The surface this binder covers, on a DUF4268 domain-containing protein from Crocinitomicaceae, takes in one face of a helix, a long loop, part of a strand and a few outlying loops. It is rich in lysine and arginine, with asparagines and aromatic side chains among them. The binder is an acidic, 73-residue miniprotein with two helices.

Target: MLSKEERKLMNQVFWTRFKEQAGIFKGENGNKINWVNYPTRLKPLYIRLTVDKTCARFSIEIQDKDEGIRDIIWEQMIELKKVLETEMGTYGEWEKIQFNLSNQPISRISWIKEDINIYHKEDHQKAYDFLIDTLRRFDRFYNTYGDILIGLVK

Starting binder: MKKEEEENEEEIEFELEKIENYVEEIVDLMEVLKSGELSEEDREEIIDAIEELFFNIEEAFEELEELEEEMEQ

Predicted starting complex, target first:
């Protein structure tokens, strides 16, 4: 069992190496992208990457205190569901109402790679491959359809 | 040129808004910690989440520095 300091260091190493590997890829339009902190250009819309002791998760999160704004974006995502899942290559987990750690309501759509433990170095490359592939697929989708979402919320 | 300038300005605004949102998340999580109704394991999870938000804020500041450098060139 790793100490708290060892876990923190391993998390730091994991994300540093992820950033290095992801950094060799450009966006669909040839632009440089901060893959760790994907720029959706839409305030309520976040791309969140998590890796814990069980899985790697890519999430599209809709966070805004205004339920109306969350619903407008959610409904547009539902209209785009077929093209999104086609680009991502498989079905996502669609959660219209989920609660974050502070018990604030969010909407979330996720893709998950099972059997990944961030504290097992042998799992790291599988996690990097999953996250990078998923981010690049999302970027292709978002370059085609992102302006529709951005136009909904001014 | 003008198109690129407008896109960079929009990206700067977006990064600033991300930082504001991360700060709001940190405040919300600190309120959960102050409730005093958490197990030790849950408290550690909340603290880890706050530390991750600080990392995200640092990443957003790095992006801002890169965008500002691009506008100067």

The structures here are computed, and every effect on binding is a prediction, not a measurement. Each mutant is made from the template, the best design so far, and compared with it. Swaps are always in the binder.

We begin with E15A+E66A. In helix 1, E15 grazes the target's P39; in helix 2, E66 forms a salt bridge with the target's K32. The mutant's predicted binding parallels the template's. Neither alanine keeps a steady contact, so that salt bridge seems dispensable, although new contacts elsewhere, including binder F55 against target W15, may compensate.

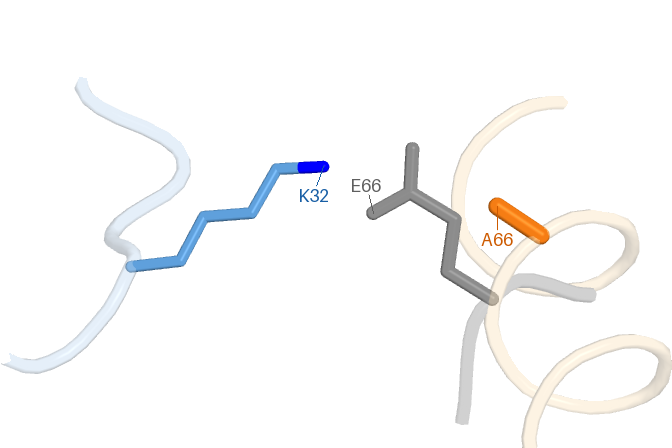
E66A beside target K32, with the old side chain in gray, the new one in orange and the target in blue. Here and below, any dashes link polar atoms that lie close in one sampled model; the text goes by what most predictions agree on, which may be fewer bonds.

G36Q changes a glycine in the binder's loop that has no steady target contact. The swap leaves predicted binding essentially where it was. The glutamine finds no partner either, probably because this loop lies away from the interface.

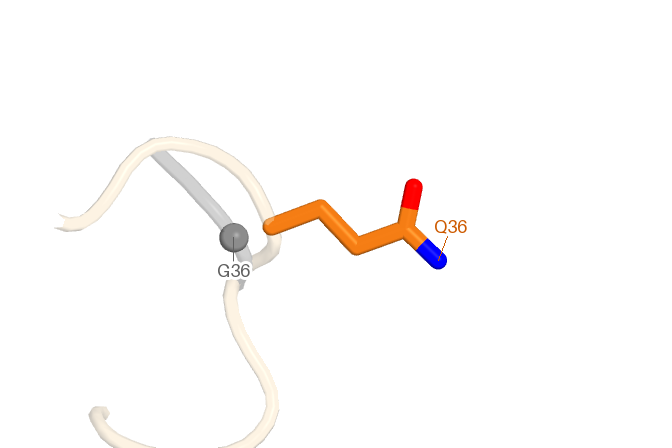
G36Q, with no target residue near enough to draw.

In E24N+E45D, the old E24 of helix 1 brushes target K65, and E45 of helix 2 rests against target L101. Once these swaps are introduced, the modeled interaction persists at about the same strength. N24 has no steady partner, and the shorter D45 only just reaches L101, suggesting that neither original contact contributes much.

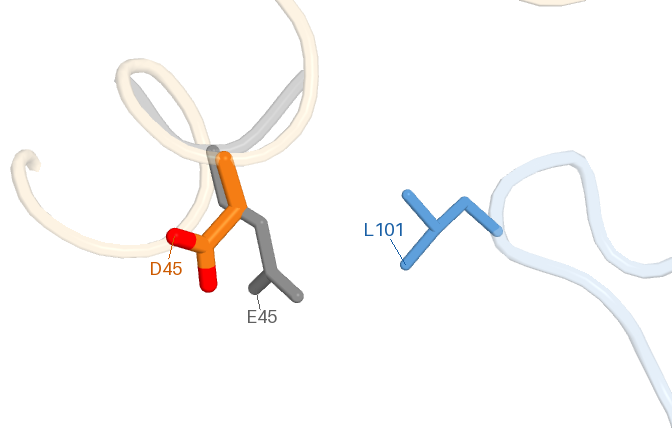
E45D beside target L101.

E25V replaces a helix 1 glutamate that forms a salt bridge with R48, on the target's strand. With it in place, the binder is predicted to underperform the template. No reliable bound arrangement emerges, so new contacts cannot be read. Valine cannot pair with arginine and favors helices less than glutamate does; either could explain the loss.

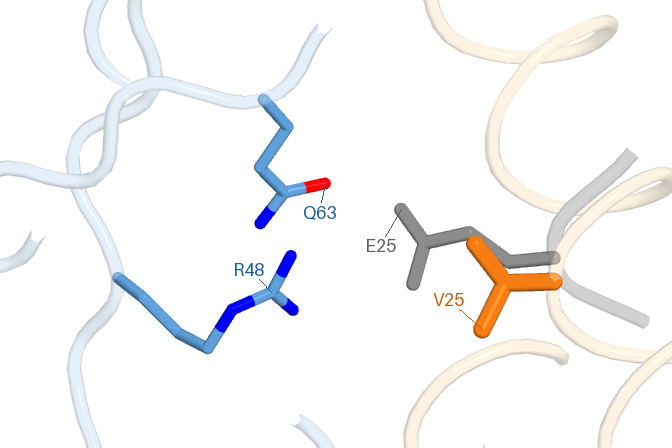
E25V with target R48 and Q63.

Next comes F14M+E66I. In helix 1, F14 lies across the target's loop at P39, T40, R41 and L42, while E66 pairs with target K32. The predicted verdict is little change from the template. M14 packs only against R41, and I66 merely skims K32. The ring's broad footprint apparently matters less than its size suggests.

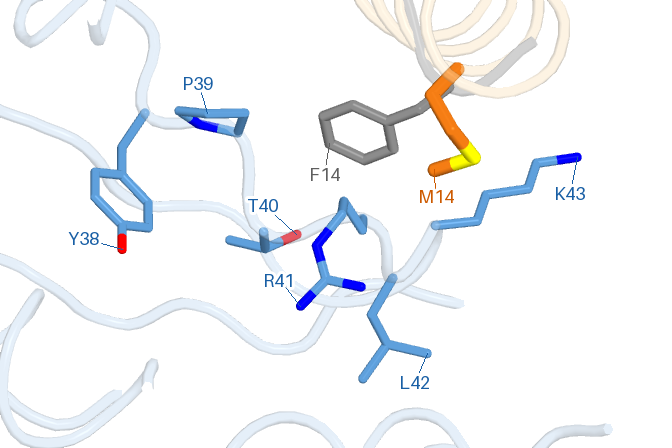
F14M beside target residues Y38 through K43.

E20Q+V32D+E59M touches both helices. In helix 1, E20 grazes target K43 and V32 packs against target S102; in helix 2, E59 forms a salt bridge with target K19. This sequence is predicted to bind more loosely, and its placement on the target is too uncertain to interpret. Losing polar character at 59 or putting a charge at 32 might be responsible, but the swaps cannot be separated.

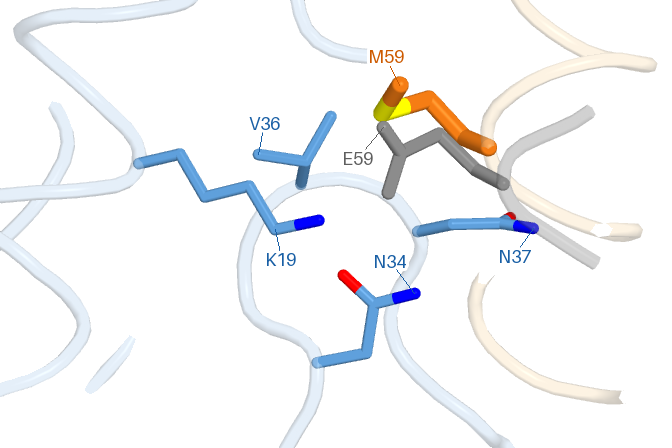
E59M with target K19, N34, V36 and N37.

Y22H alters a helix 1 tyrosine that hydrogen-bonds to target N37 and leans on target Y46. In the prediction, this mutant binds on a par with the template. Histidine keeps the packing against Y46 but loses the hydrogen bond, and nearby contacts reshuffle. A smaller polar ring seems sufficient.

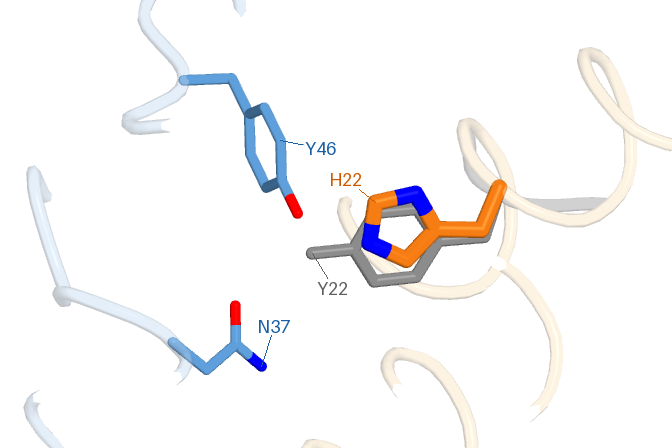
Y22H with target N37 and Y46.

L53I changes a helix 2 leucine that only skims target R48. The swap moves predicted binding neither up nor down to any real extent. Isoleucine has no steady target contact, and there was probably little to lose.

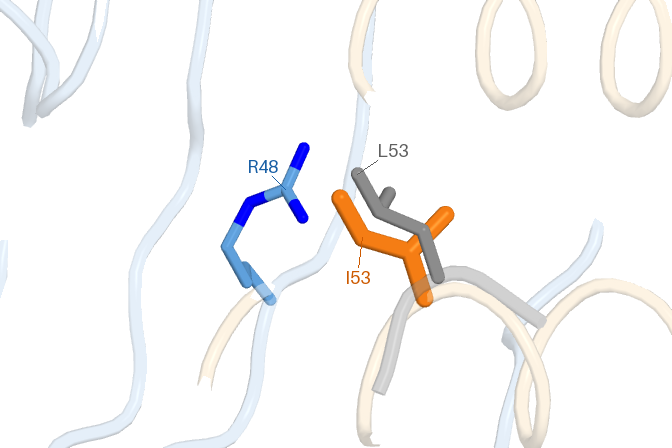
L53I near target R48.

E52V+E63W replaces two helix 2 glutamates that lightly touch the target, E52 at L49 and E63 at N34. Once the pair is introduced, the modeled interaction strengthens. V52 grazes target W15, while W63 spreads over the target's loop at K32, I33 and N34, and binder D48 gains a hydrogen bond to target Y119. A broad indole ring suits the nonpolar parts of a lysine and an isoleucine, a plausible source of the gain, though neither swap is tested alone. Both enter the template.

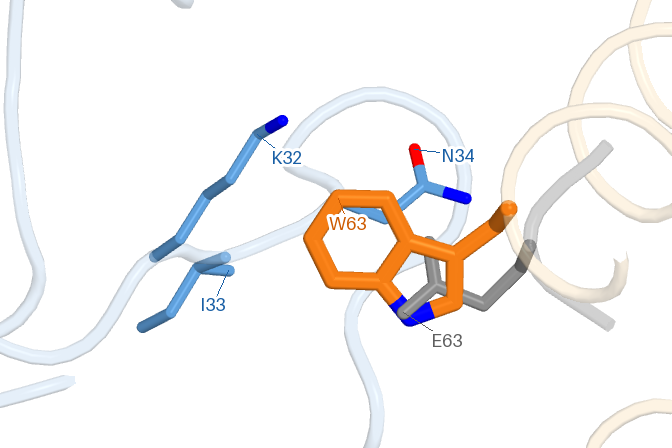
E63W with target K32, I33 and N34.

F14V returns to the phenylalanine covering the target's loop from P39 to L42. With valine in place, the binder is expected to roughly match the template. V14 retains only the packing against R41, just as methionine did, which reinforces the inference that position 14 needs no aromatic ring.

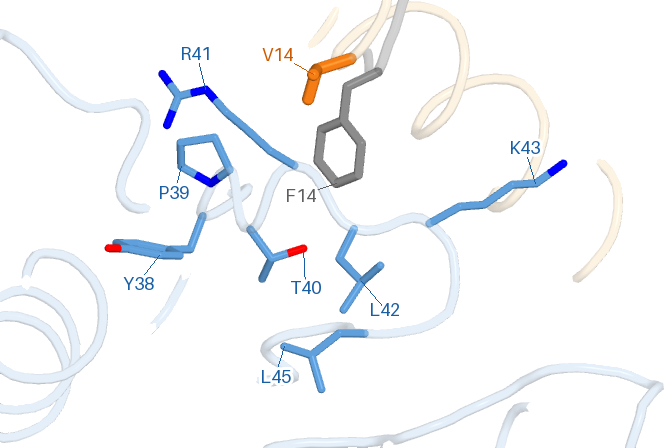
F14V with target Y38 through K43, and L45.

A60L enlarges a helix 2 alanine that just reaches target N34 and N37. The prediction is improved binding relative to the template. Leucine packs against N37; meanwhile binder K18 gains a hydrogen bond to the backbone of target Y38, and binder Y22 regains its packing against target Y46. F14 loses much of its footprint, yet the balance is favorable. Leucine probably fills space that alanine leaves empty while still favoring a helix. This swap stands alone, so it earns the credit, and it joins the template.

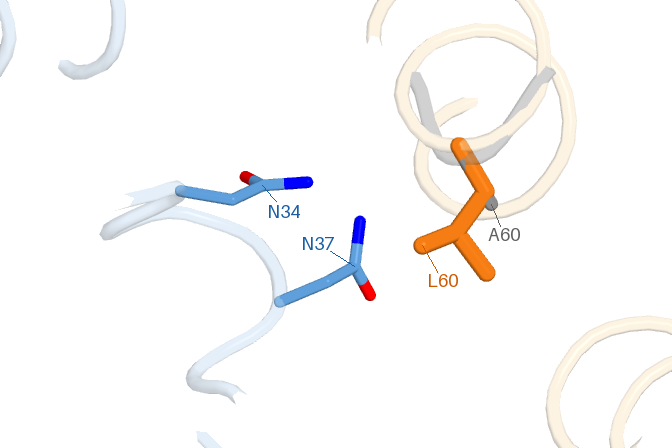
A60L with target N34 and N37.

In E11D+L60T, the old E11 of helix 1 brushes target R41, and L60 packs against target N37. This sequence is predicted to bind far more loosely. Yet D11 forms a salt bridge with R41, and T60 hydrogen-bonds to N37. The contacts that K18 and Y22 gained with leucine disappear. New polar bonds must repay the cost of shedding water, and here they may not make up for lost packing. Both new residues are also poorer helix formers, so either could contribute.

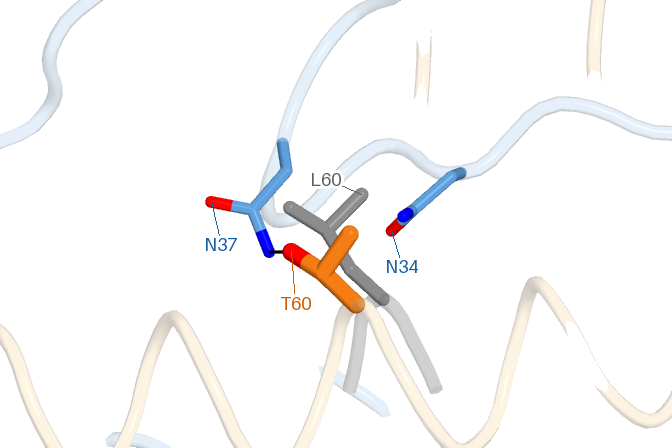
L60T with target N34 and N37.

Now take E17D+E51A+L60P. E17 of helix 1 packs against target K43, and in helix 2, E51 lies against target K8 and L60 against target N37. The mutant's predicted binding falls far below the template's. D17 still meets K43, but A51 loses steady contact and P60 only grazes N34 and N37. Proline lacks the backbone NH needed for helical hydrogen bonding, making it the leading suspect, though the other swaps may share the blame.

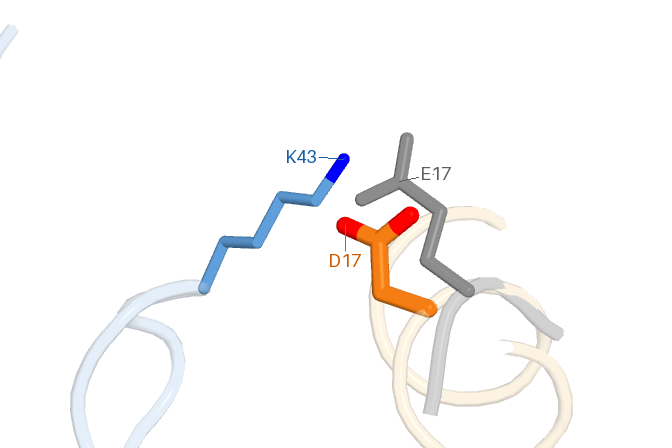
E17D beside target K43.

E17Q+L60Y revisits the binder residues that pack against target K43 and N37, respectively. The pair pushes predicted binding downward. Q17 keeps its packing and adds a hydrogen bond to K43, and Y60 still lies against N37. However, binder K18 trades its hydrogen bonds to the target backbone at N37 and Y38 for others at K43 and L45, and binder F55 leaves target T16. The bulkier tyrosine may shift how the binder sits, although the lost charge at 17 could also matter.

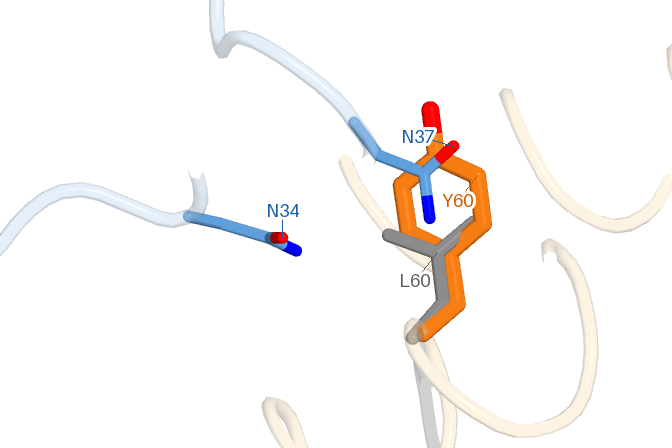
L60Y with target N34 and N37.

I47E+F54E+E59D lies wholly in helix 2. I47 and F54 have no steady target contact, while E59 packs against target K19 and V36 and forms a salt bridge with K19. Once these swaps are introduced, the computed interaction grows stronger. E47 reaches the target's helix, packing against K4 and pairing with R7, while E54 touches nothing steadily. D59 keeps the salt bridge and the V36 contact and adds hydrogen bonds to target N34 and N37. Added negative charge suits this basic surface, and the shorter aspartate seems well placed for the loop's amides. No swap is isolated, and all three pass into the template.

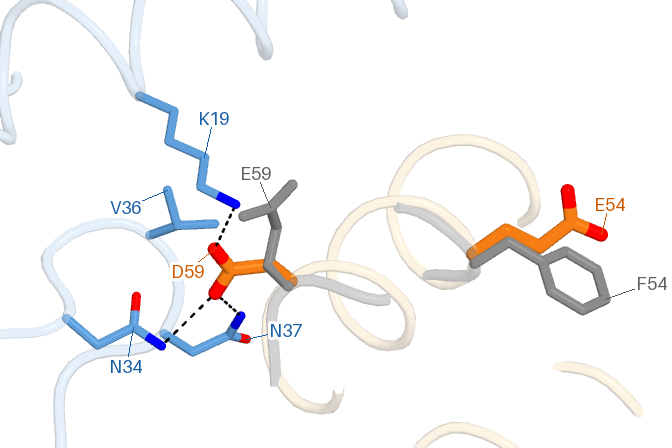
E59D and F54E, with target K19, N34, V36 and N37.

Y22H+E69I pairs a change at the tyrosine contacting target N37 and Y46 with one at a helix 2 glutamate that has no steady partner. With both in place, the binder is predicted to perform about like the template. This time histidine keeps the N37 hydrogen bond rather than the Y46 packing, and I69 makes no steady contact. Position 22 again seems to accept either ring.

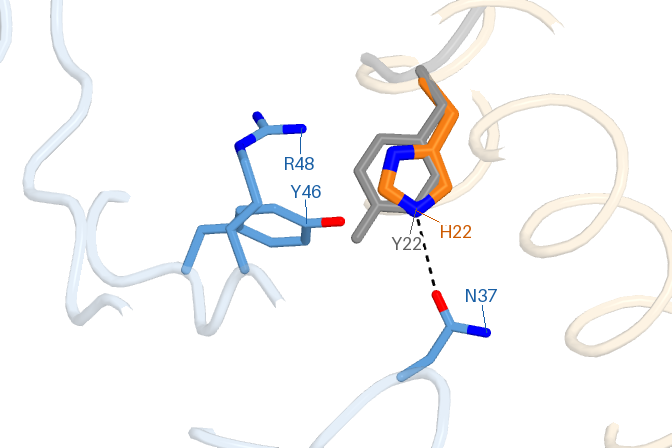
Y22H with target N37, Y46 and R48.

D59N removes the charge from the aspartate that pairs with target K19, hydrogen-bonds to N34 and N37, and packs against V36. Predicted binding is about unchanged. Asparagine gives up the salt bridge but keeps the rest, suggesting that shape and hydrogen bonding matter more here than charge. The template keeps D59.

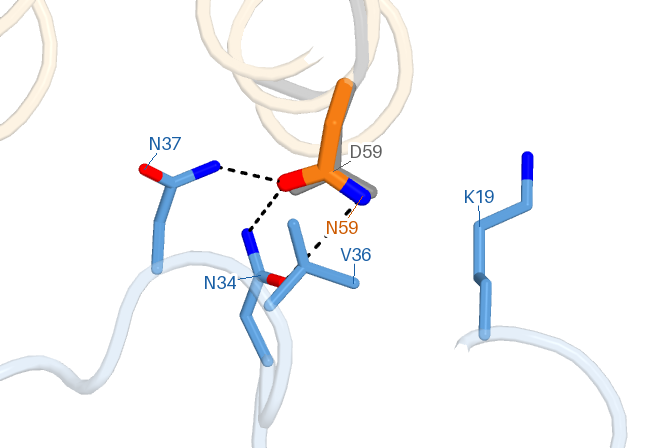
D59N with target K19, N34, V36 and N37.

The best design overall carries I47E+E52V+F54E+E59D+A60L+E63W, all in helix 2. It is predicted to bind far better than the starting design, and its interface is modeled with confidence.

Final binder: MKKEEEENEEEIEFELEKIENYVEEIVDLMEVLKSGELSEEDREEIEDAIEVLEFNIEDLFEWLEELEEEMEQ

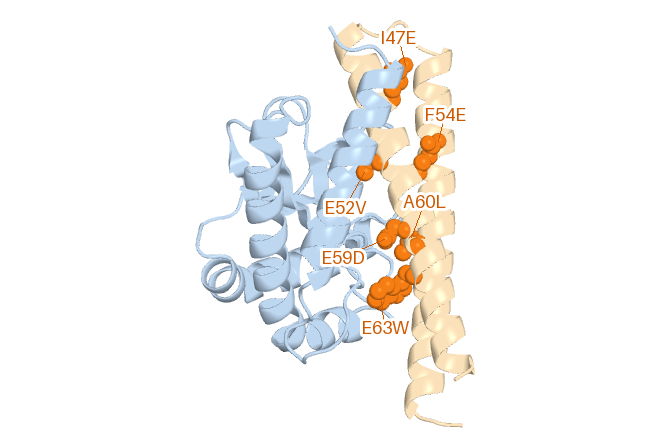
The final complex, with the target in pale blue, the binder in pale orange and side chains that differ from the start as orange spheres.

What, then, does this target want? The predictions favor a binder that fits closely along the target's loop from K32 to N37. The clearest case is leucine at binder position 60, against N37. Beside it they favor a short hydrogen-bonding side chain at 59, aspartate or asparagine, and tryptophan at 63, supported only together with valine at 52. They also favor acids facing the target's basic residues: E25 opposite R48 and, as part of a group of swaps, E47 opposite R7. In the final model, binder V52 and F55 cover target W15, while binder K18, N21 and Y22 hold the target's N37, Y38 and Y46, though K18, N21 and F55 are never swapped.

Binder positions 14, 22, 36, 53 and 66 tolerate the substitutions tried. The predictions argue against valine at 25 and, with the caution that each came with other swaps, against threonine, proline or tyrosine at 60 and the combination E20Q+V32D+E59M. They favor close packing on intact helices, and an extra salt bridge or hydrogen bond is no guarantee of a gain.